# A helical minibinder against a TfoX C-terminal domain

The surface covered by the binder was formed by two helical stretches of the target, a TfoX C-terminal domain-containing protein from Methanimicrococcus. It presented a patch of phenylalanines and leucines bordered by glutamates and arginines, and the 67-residue binder laid two helices across it. All structures and effects on binding described here came from computer prediction, with nothing measured in a laboratory.

Target sequence: MGCCKKKIQNQNAERKQNTESKQNALSAEIEKLEDMPNIGKVVAEKLREVGIETPDQLRAAGSREALLRLRERDSGACLSMLCGLEGAICGVRWHDLPEETKAELKFFHKNLE

Starting binder sequence: QSLSEKKRIARILIRLILILRRYLRRGGGAGAPVAEELIRLLRRLLSRVMREVVAMEREREEAAHHQ

Modelled complex:
């Protein structure tokens, strides 16, 4: 028990320190929405205005939920933005999304009116 | 079930989601947790129906091409 506690505490401290050093050096570039594919500064700012501030929050919300929030604040949320959000979540450029996925997004967007 | 019927179901699901979101934006009150749960369910159903719609459209296009 004492040896395991020492090891666990040491590993936690090392991981925490290591993580904090990497976060401090790279956090603005790695943990920002703008670091995701298809997400530029304008879209990232709009997402933050609707409570989606991090890549993990965007992944949790999903592309459709994110678009609905954006639409409710700005009627100009378009299909290319929806495809860009889905691509960002999937880690790919939007034109690399499967055709079935693009068709589903197009149908969803068309029926928001 | 026809492609047209599945598209109608998908449109209804989208409309219901929009109605529930409007309810939540207006405060929702005591119904908010239920509305949020319904939205999650409707989104799952919509995803399934949309995969079926896309698959049926592909099959229809291939059948028309072979004619």

Each mutant was built on the running best, initially the starting binder, and compared with it. Mutations always refer to the binder.

## The first helix and its neighbours

The first mutant combined Arg21Met and Arg51Ala. Arg21 had formed salt bridges with target Glu65 and Glu72 while lying against Leu68 and near the like-charged Arg69; Arg51 had only grazed target Glu104. Adding these mutations was predicted to make binding far weaker. No reliable bound arrangement emerged, perhaps because methionine kept the greasy length of arginine without its charge.

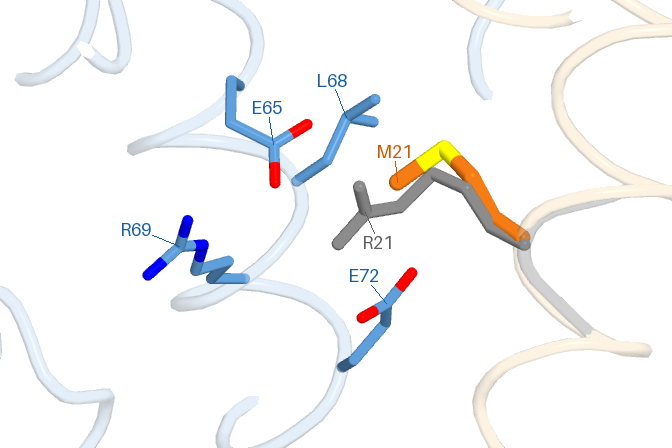
Arg21Met overlaid on the earlier pose near target Glu65, Leu68, Arg69 and Glu72, with the old side chain gray, the new one orange and target residues blue. The close-ups each come from a single predicted structure, whose polar contacts are dashed; a bond that most other predictions lack is treated as absent in the text.

Next came Lys7Arg and Leu18Trp, at positions that had rested on target Phe107 and Leu112, respectively. With both made, the binder was expected to grip far more loosely than the running best. Its placement became uncertain. The bulky tryptophan may have crowded the interface, although the arginine could also have contributed.

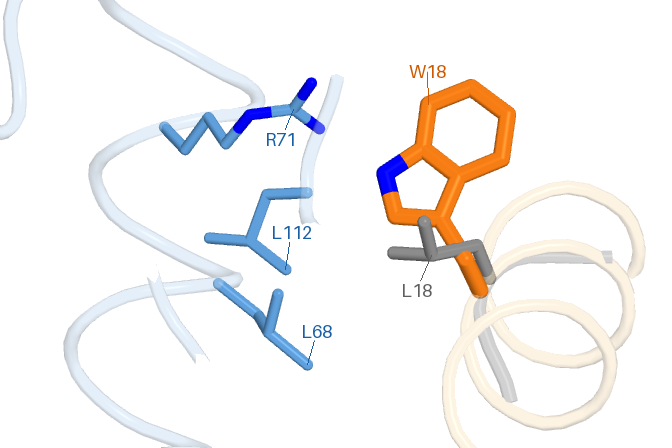
Leu18Trp overlaid on the earlier pose beside target Leu68, Arg71 and Leu112.

## Charged residues at the interface

Glu36Arg changed a residue with no lasting target contact, and its partner Met50Glu changed one lying against target Glu104 and Phe107. In this mutant the predicted hold was stronger, and it became the running best. Glu50 kept those neighbours and added a salt bridge to target Arg64, while binder Val53 met Phe107 and Ile14 left it. The bridge was the likeliest source of the gain, though Arg36, still out of contact, was never tested alone.

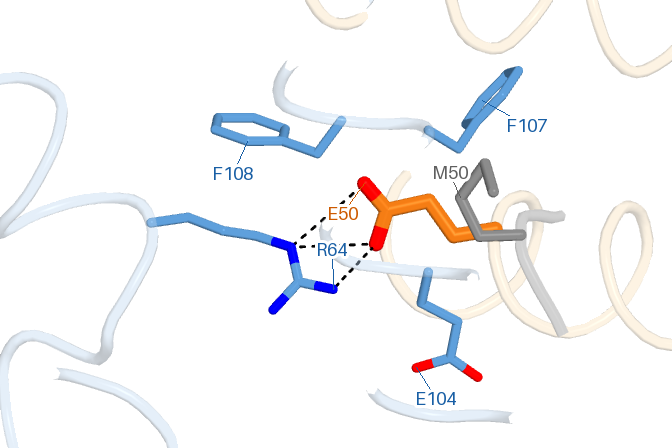
Met50Glu among target Arg64, Glu104, Phe107 and Phe108.

Arg21Gln and Arg43Asn replaced the arginine bridging target Glu65 and Glu72 and another that touched Glu65 and hydrogen-bonded to the backbone of target Ala61. Together they were predicted to weaken binding greatly. Gln21 still touched Leu68 and hydrogen-bonded to Glu65, but Asn43 hardly reached the target. Shorter, neutral amides were probably poor substitutes for arginines beside this acidic patch.

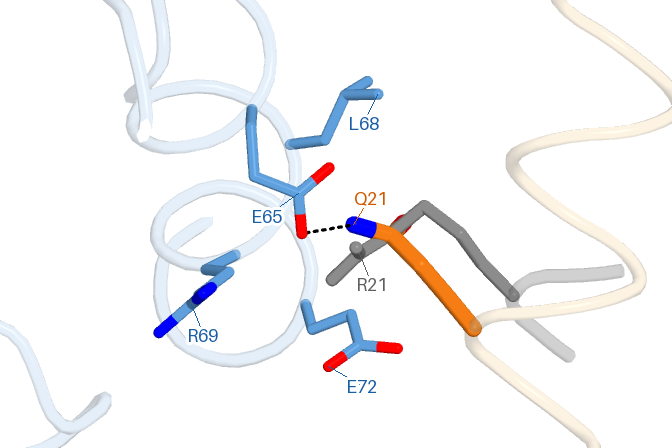
Arg21Gln with target Glu65, Leu68, Arg69 and Glu72.

Arg21Trp altered the same bridging position, this time with Arg58His, where arginine had paired with target Glu100. Once these were made, the modelled grip was much looser than that of the running best. Trp21 leaned on target Arg69, His58 lost touch, and binder Arg22 took up a salt bridge to Glu72. Removing charge pairs at both ends of the site apparently let the binder shift.

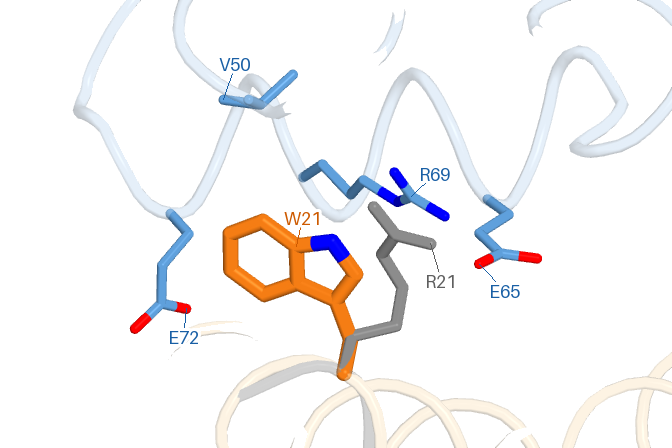
Arg21Trp near target Val50, Glu65, Arg69 and Glu72, with the old binder overlaid on the new pose.

## The nonpolar contacts

Leu18Ile and Val53Ile came next. In the running best, Leu18 brushed target Leu68, Arg71 and Leu112, and Val53 sat on target Phe107. The mutant's computed hold was far weaker. Ile18 grazed only Leu68 and Ile53 stayed on Phe107, changes too small to explain so large a drop.

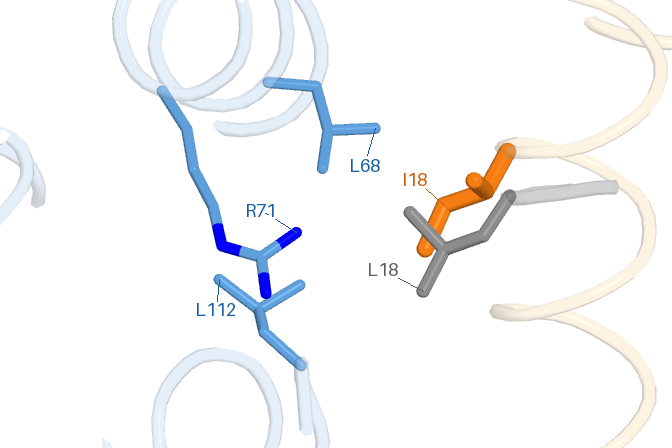
Leu18Ile beside target Leu68, Arg71 and Leu112.

Ile14Met and Arg51Asn replaced an isoleucine nestled against target Phe108 and Asn111 and the arginine skimming target Glu104. Adding them was expected to make binding much weaker. The complex could not be modelled with confidence. Flexible methionine may have fitted less well than branched isoleucine, or Arg51 may have mattered more than its faint contact suggested.

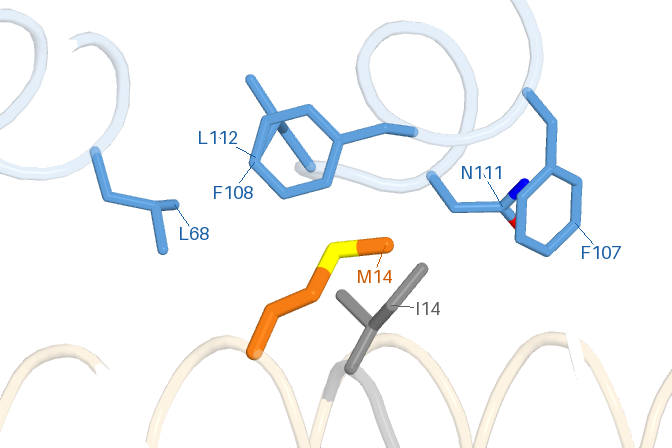
Ile14Met among target Leu68, Phe107, Phe108, Asn111 and Leu112.

Val53Met and Val54Lys lengthened adjacent side chains, the first of which had touched target Phe107 and the second target Glu100, Ala103 and Glu104. With both in place, the predicted grip was far looser than that of the running best. No dependable pose was found. Lysine might have seemed suited to the glutamates, but a close approach of helices may have left room only for compact residues.

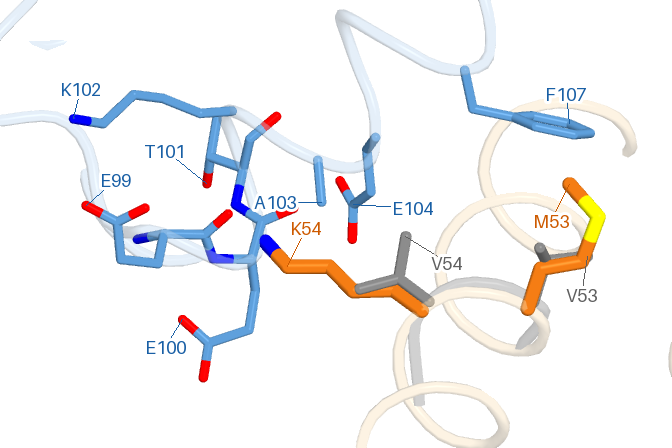
Val53Met and Val54Lys overlaid on the earlier pose near target Glu100, Ala103, Glu104 and Phe107.

## Around the salt bridges

Arg21Asn was paired with Arg58Lys, changing the partner of target Glu65 and Glu72 and the partner of target Glu100. This mutant's modelled hold was much weaker, and its position on the target was unresolved. Lysine preserved the charge at 58, so suspicion fell mainly on the short, neutral asparagine.

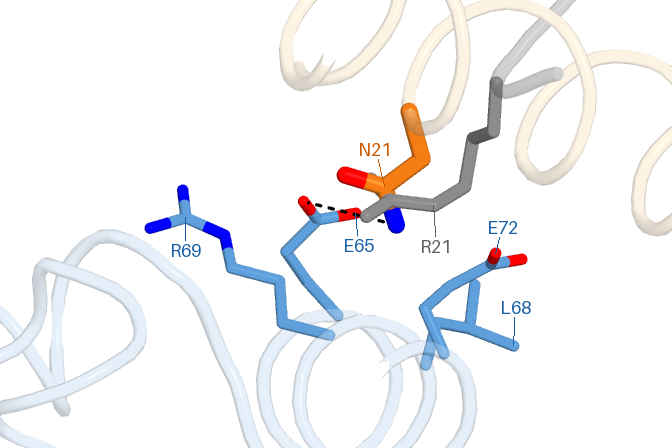
Arg21Asn with target Glu65, Leu68, Arg69 and Glu72.

Ile14Phe enlarged the residue against target Phe108 and Asn111, while Glu50Lys reversed the charge paired with target Arg64. The two were predicted to make binding far weaker, and no trustworthy complex resulted. Repulsion between Lys50 and Arg64, crowding by the new ring, or both could have been responsible.

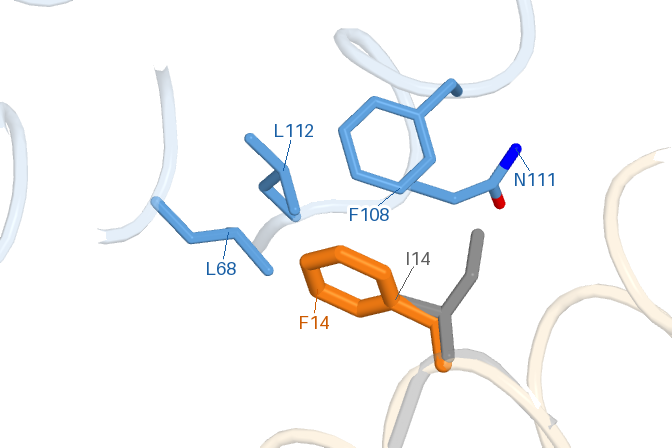
Ile14Phe overlaid on the earlier pose near target Leu68, Phe108, Asn111 and Leu112.

Arg21Asn then returned with Glu50Gln, neutralising the residue that bridged target Glu65 and Glu72 and the one that bridged target Arg64. So changed, the binder was expected to grip much more loosely than the running best. Its docking was again uncertain. Since the other Arg21Asn mutant had fared similarly, little could be inferred about glutamine at 50.

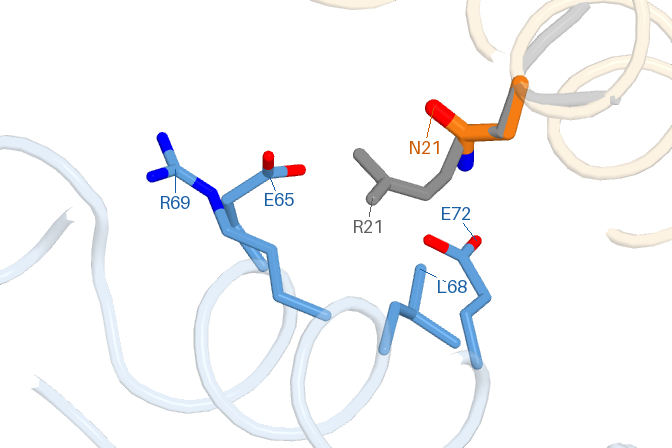
Arg21Asn overlaid on the earlier pose beside target Glu65, Leu68, Arg69 and Glu72.

Arg21Asp put an acid where arginine had engaged target Glu65 and Glu72, and Arg51Phe put a ring at the light contact with target Glu104. The predicted hold was far weaker, with no convincing pose. Aspartate was probably repelled by the glutamates, whatever attraction nearby target Arg69 offered.

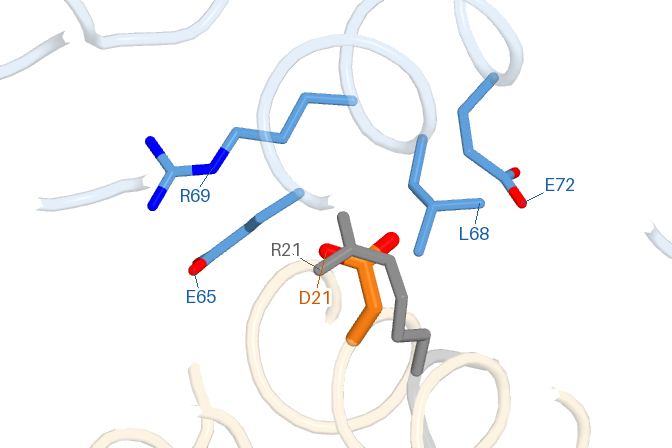
Arg21Asp with target Glu65, Leu68, Arg69 and Glu72.

Glu50Tyr and Arg51Lys changed neighbours: the glutamate had bridged to target Arg64 and touched Glu104 and Phe107, while the arginine had just reached Glu104. Adding both was computed to weaken binding sharply, leaving the binder without a well-defined placement. Methionine had been tolerated at 50, so tyrosine's rigid bulk may have mattered beyond the loss of charge.

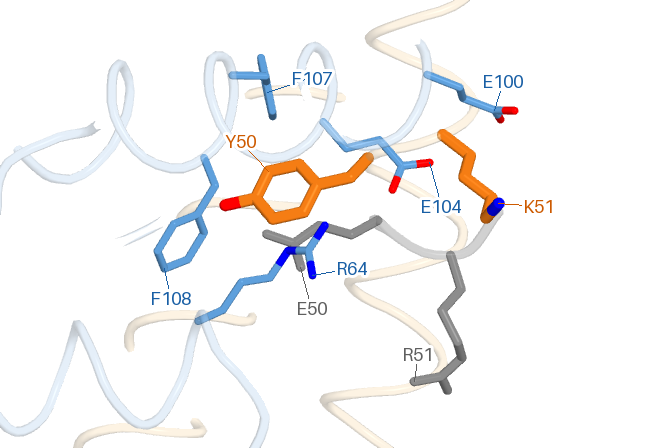
Glu50Tyr and Arg51Lys near target Arg64, Glu100, Glu104, Phe107 and Phe108.

Glu50Asp and Arg51Asn shortened the same pair, which had faced target Arg64, Glu104 and Phe107. The modelled grip was then far looser than that of the running best, and the pose was unreliable. Aspartate may have lacked the reach to meet Arg64 while covering Phe107. However, every mutant that replaced Arg51 had fared poorly, so its loss remained another explanation.

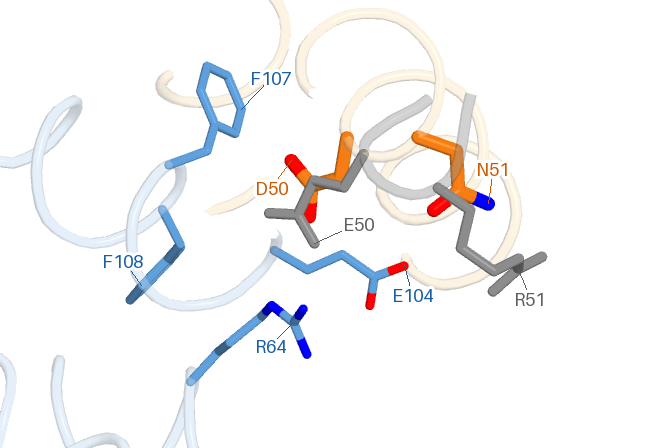
Glu50Asp and Arg51Asn near target Arg64, Glu104, Phe107 and Phe108.

## The flanks of the aromatic patch

Arg15Gln changed a residue with no persistent target contact, and Arg43Phe replaced the arginine touching target Glu65 and the Ala61 backbone. In this mutant the predicted hold was stronger, making it the running best. Phe43 lay against target Arg64, Glu65 and Phe108, Gln15 brushed target Asn111, and binder Glu50 now sat close to the like-charged Glu104. The ring plausibly extended the nonpolar interface over Phe108 and the carbon stems of the charged residues, though the glutamine may also have helped.

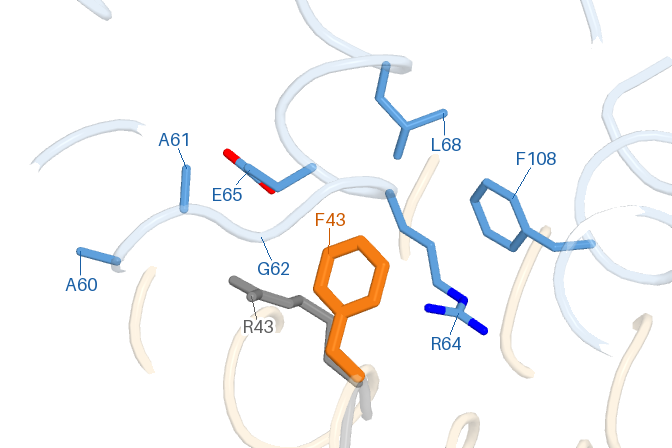
Arg43Phe among target Ala61, Arg64, Glu65, Leu68 and Phe108.

Ile14Glu and Arg21Met followed, altering the contact with target Phe108 and Asn111 and the bridges to target Glu65 and Glu72. They were expected to make binding much weaker, and no credible bound structure appeared. Burying an acid against an aromatic ring was probably costly, on top of removing the arginine's charge.

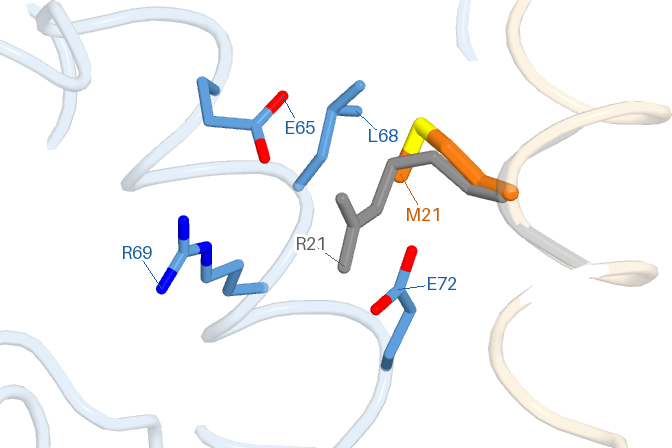
Arg21Met overlaid on the earlier pose near target Glu65, Leu68, Arg69 and Glu72.

Arg11Lys and Ile17Leu exchanged residues that had rested on target Asn111 and grazed target Leu68, respectively. With both made, the binder was predicted to grip about as tightly as the running best, which was retained. Each new residue kept its predecessor's contact, as suited such similar chemistry. Elsewhere, binder Phe43 left target Phe108, Arg58 lost its bridge to Glu100 and Arg21 met Arg69, with no evident net cost.

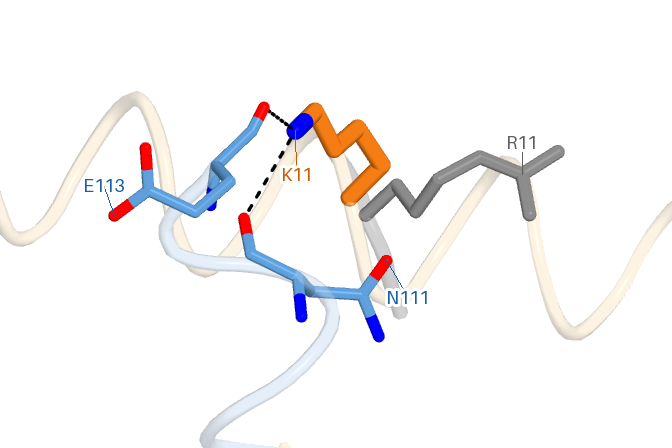
Arg11Lys beside target Asn111 and Glu113.

Arg11Lys, at the contact with target Asn111, was then combined with Ser47Arg, where serine had made no regular contact. The computed hold was stronger, and this mutant became the running best. Lys11 stayed on Asn111, while Arg47 formed a salt bridge with target Glu104 and lay along target Arg64 despite their like charges. Because the previous Lys11 mutant had shown no gain, Arg47 was the likelier cause, perhaps also offsetting the repulsion between binder Glu50 and Glu104.

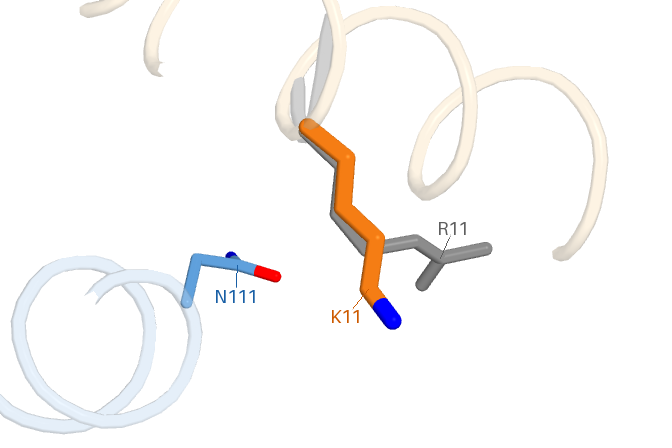
Arg11Lys beside target Asn111.

Arg25Glu reversed a charge paired with target Glu72, and Glu50Ser trimmed the residue that bridged target Arg64 and touched Glu104 and Phe107. Adding them was predicted to make binding weaker. Glu25 remained against the now like-charged Glu72, Ser50 scarcely reached Glu104 and Phe107, and binder Arg47 and Val53 lost their packing with Arg64 and Phe107, respectively. The lost salt bridges and looser packing probably shared the blame.

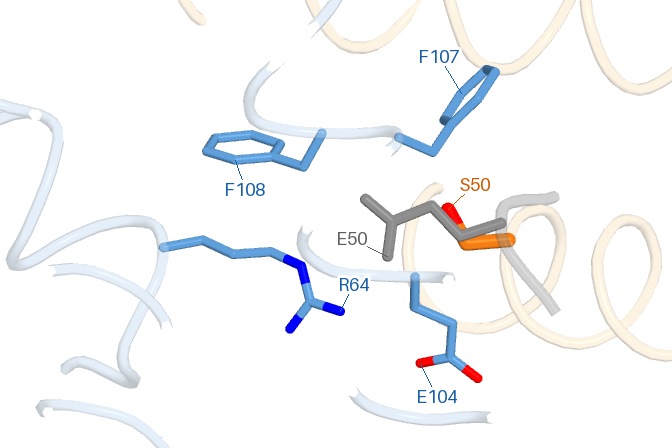
Glu50Ser near target Arg64, Glu104, Phe107 and Phe108.

## The whole interface

The best design overall carried Arg11Lys, Arg15Gln, Glu36Arg, Arg43Phe, Ser47Arg and Met50Glu. It had a confidently modelled interface and was predicted to bind far better than the starting binder.

Final binder sequence: QSLSEKKRIAKILIQLILILRRYLRRGGGAGAPVARELIRLLFRLLRRVEREVVAMEREREEAAHHQ

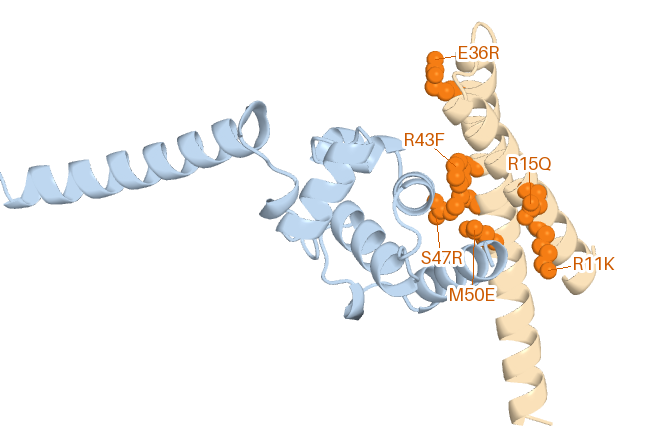
The final complex, with the target pale blue, the binder pale orange and side chains that differ from the start shown as orange spheres.

Because mutations always came in pairs, the preferences at single positions remained inferences. The predictions favored nonpolar cover for the target's aromatic patch: binder Ile14, Phe43 and Leu46 on Phe108, and Ala10, Val53 and the stem of Lys7 on Phe107. Beside these, binder Leu18 met target Leu68, compact Val54 fitted against target Ala103, and either lysine or arginine at 11 served for target Asn111.

Around that centre, the predictions favored long side chains of complementary charge. Binder Arg21 engaged target Glu65 and Glu72, and every mutant lacking it fared far worse. Binder Arg25 paired with target Glu72, Glu50 with Arg64, Arg47 with Glu104 and Arg58 with Glu100. The changes to avoid, on this computed evidence, were removing or reversing those charges, shortening Glu50, replacing Arg51 despite its slight contact, and enlarging or reshaping the nonpolar residues at 14, 18, 53 and 54.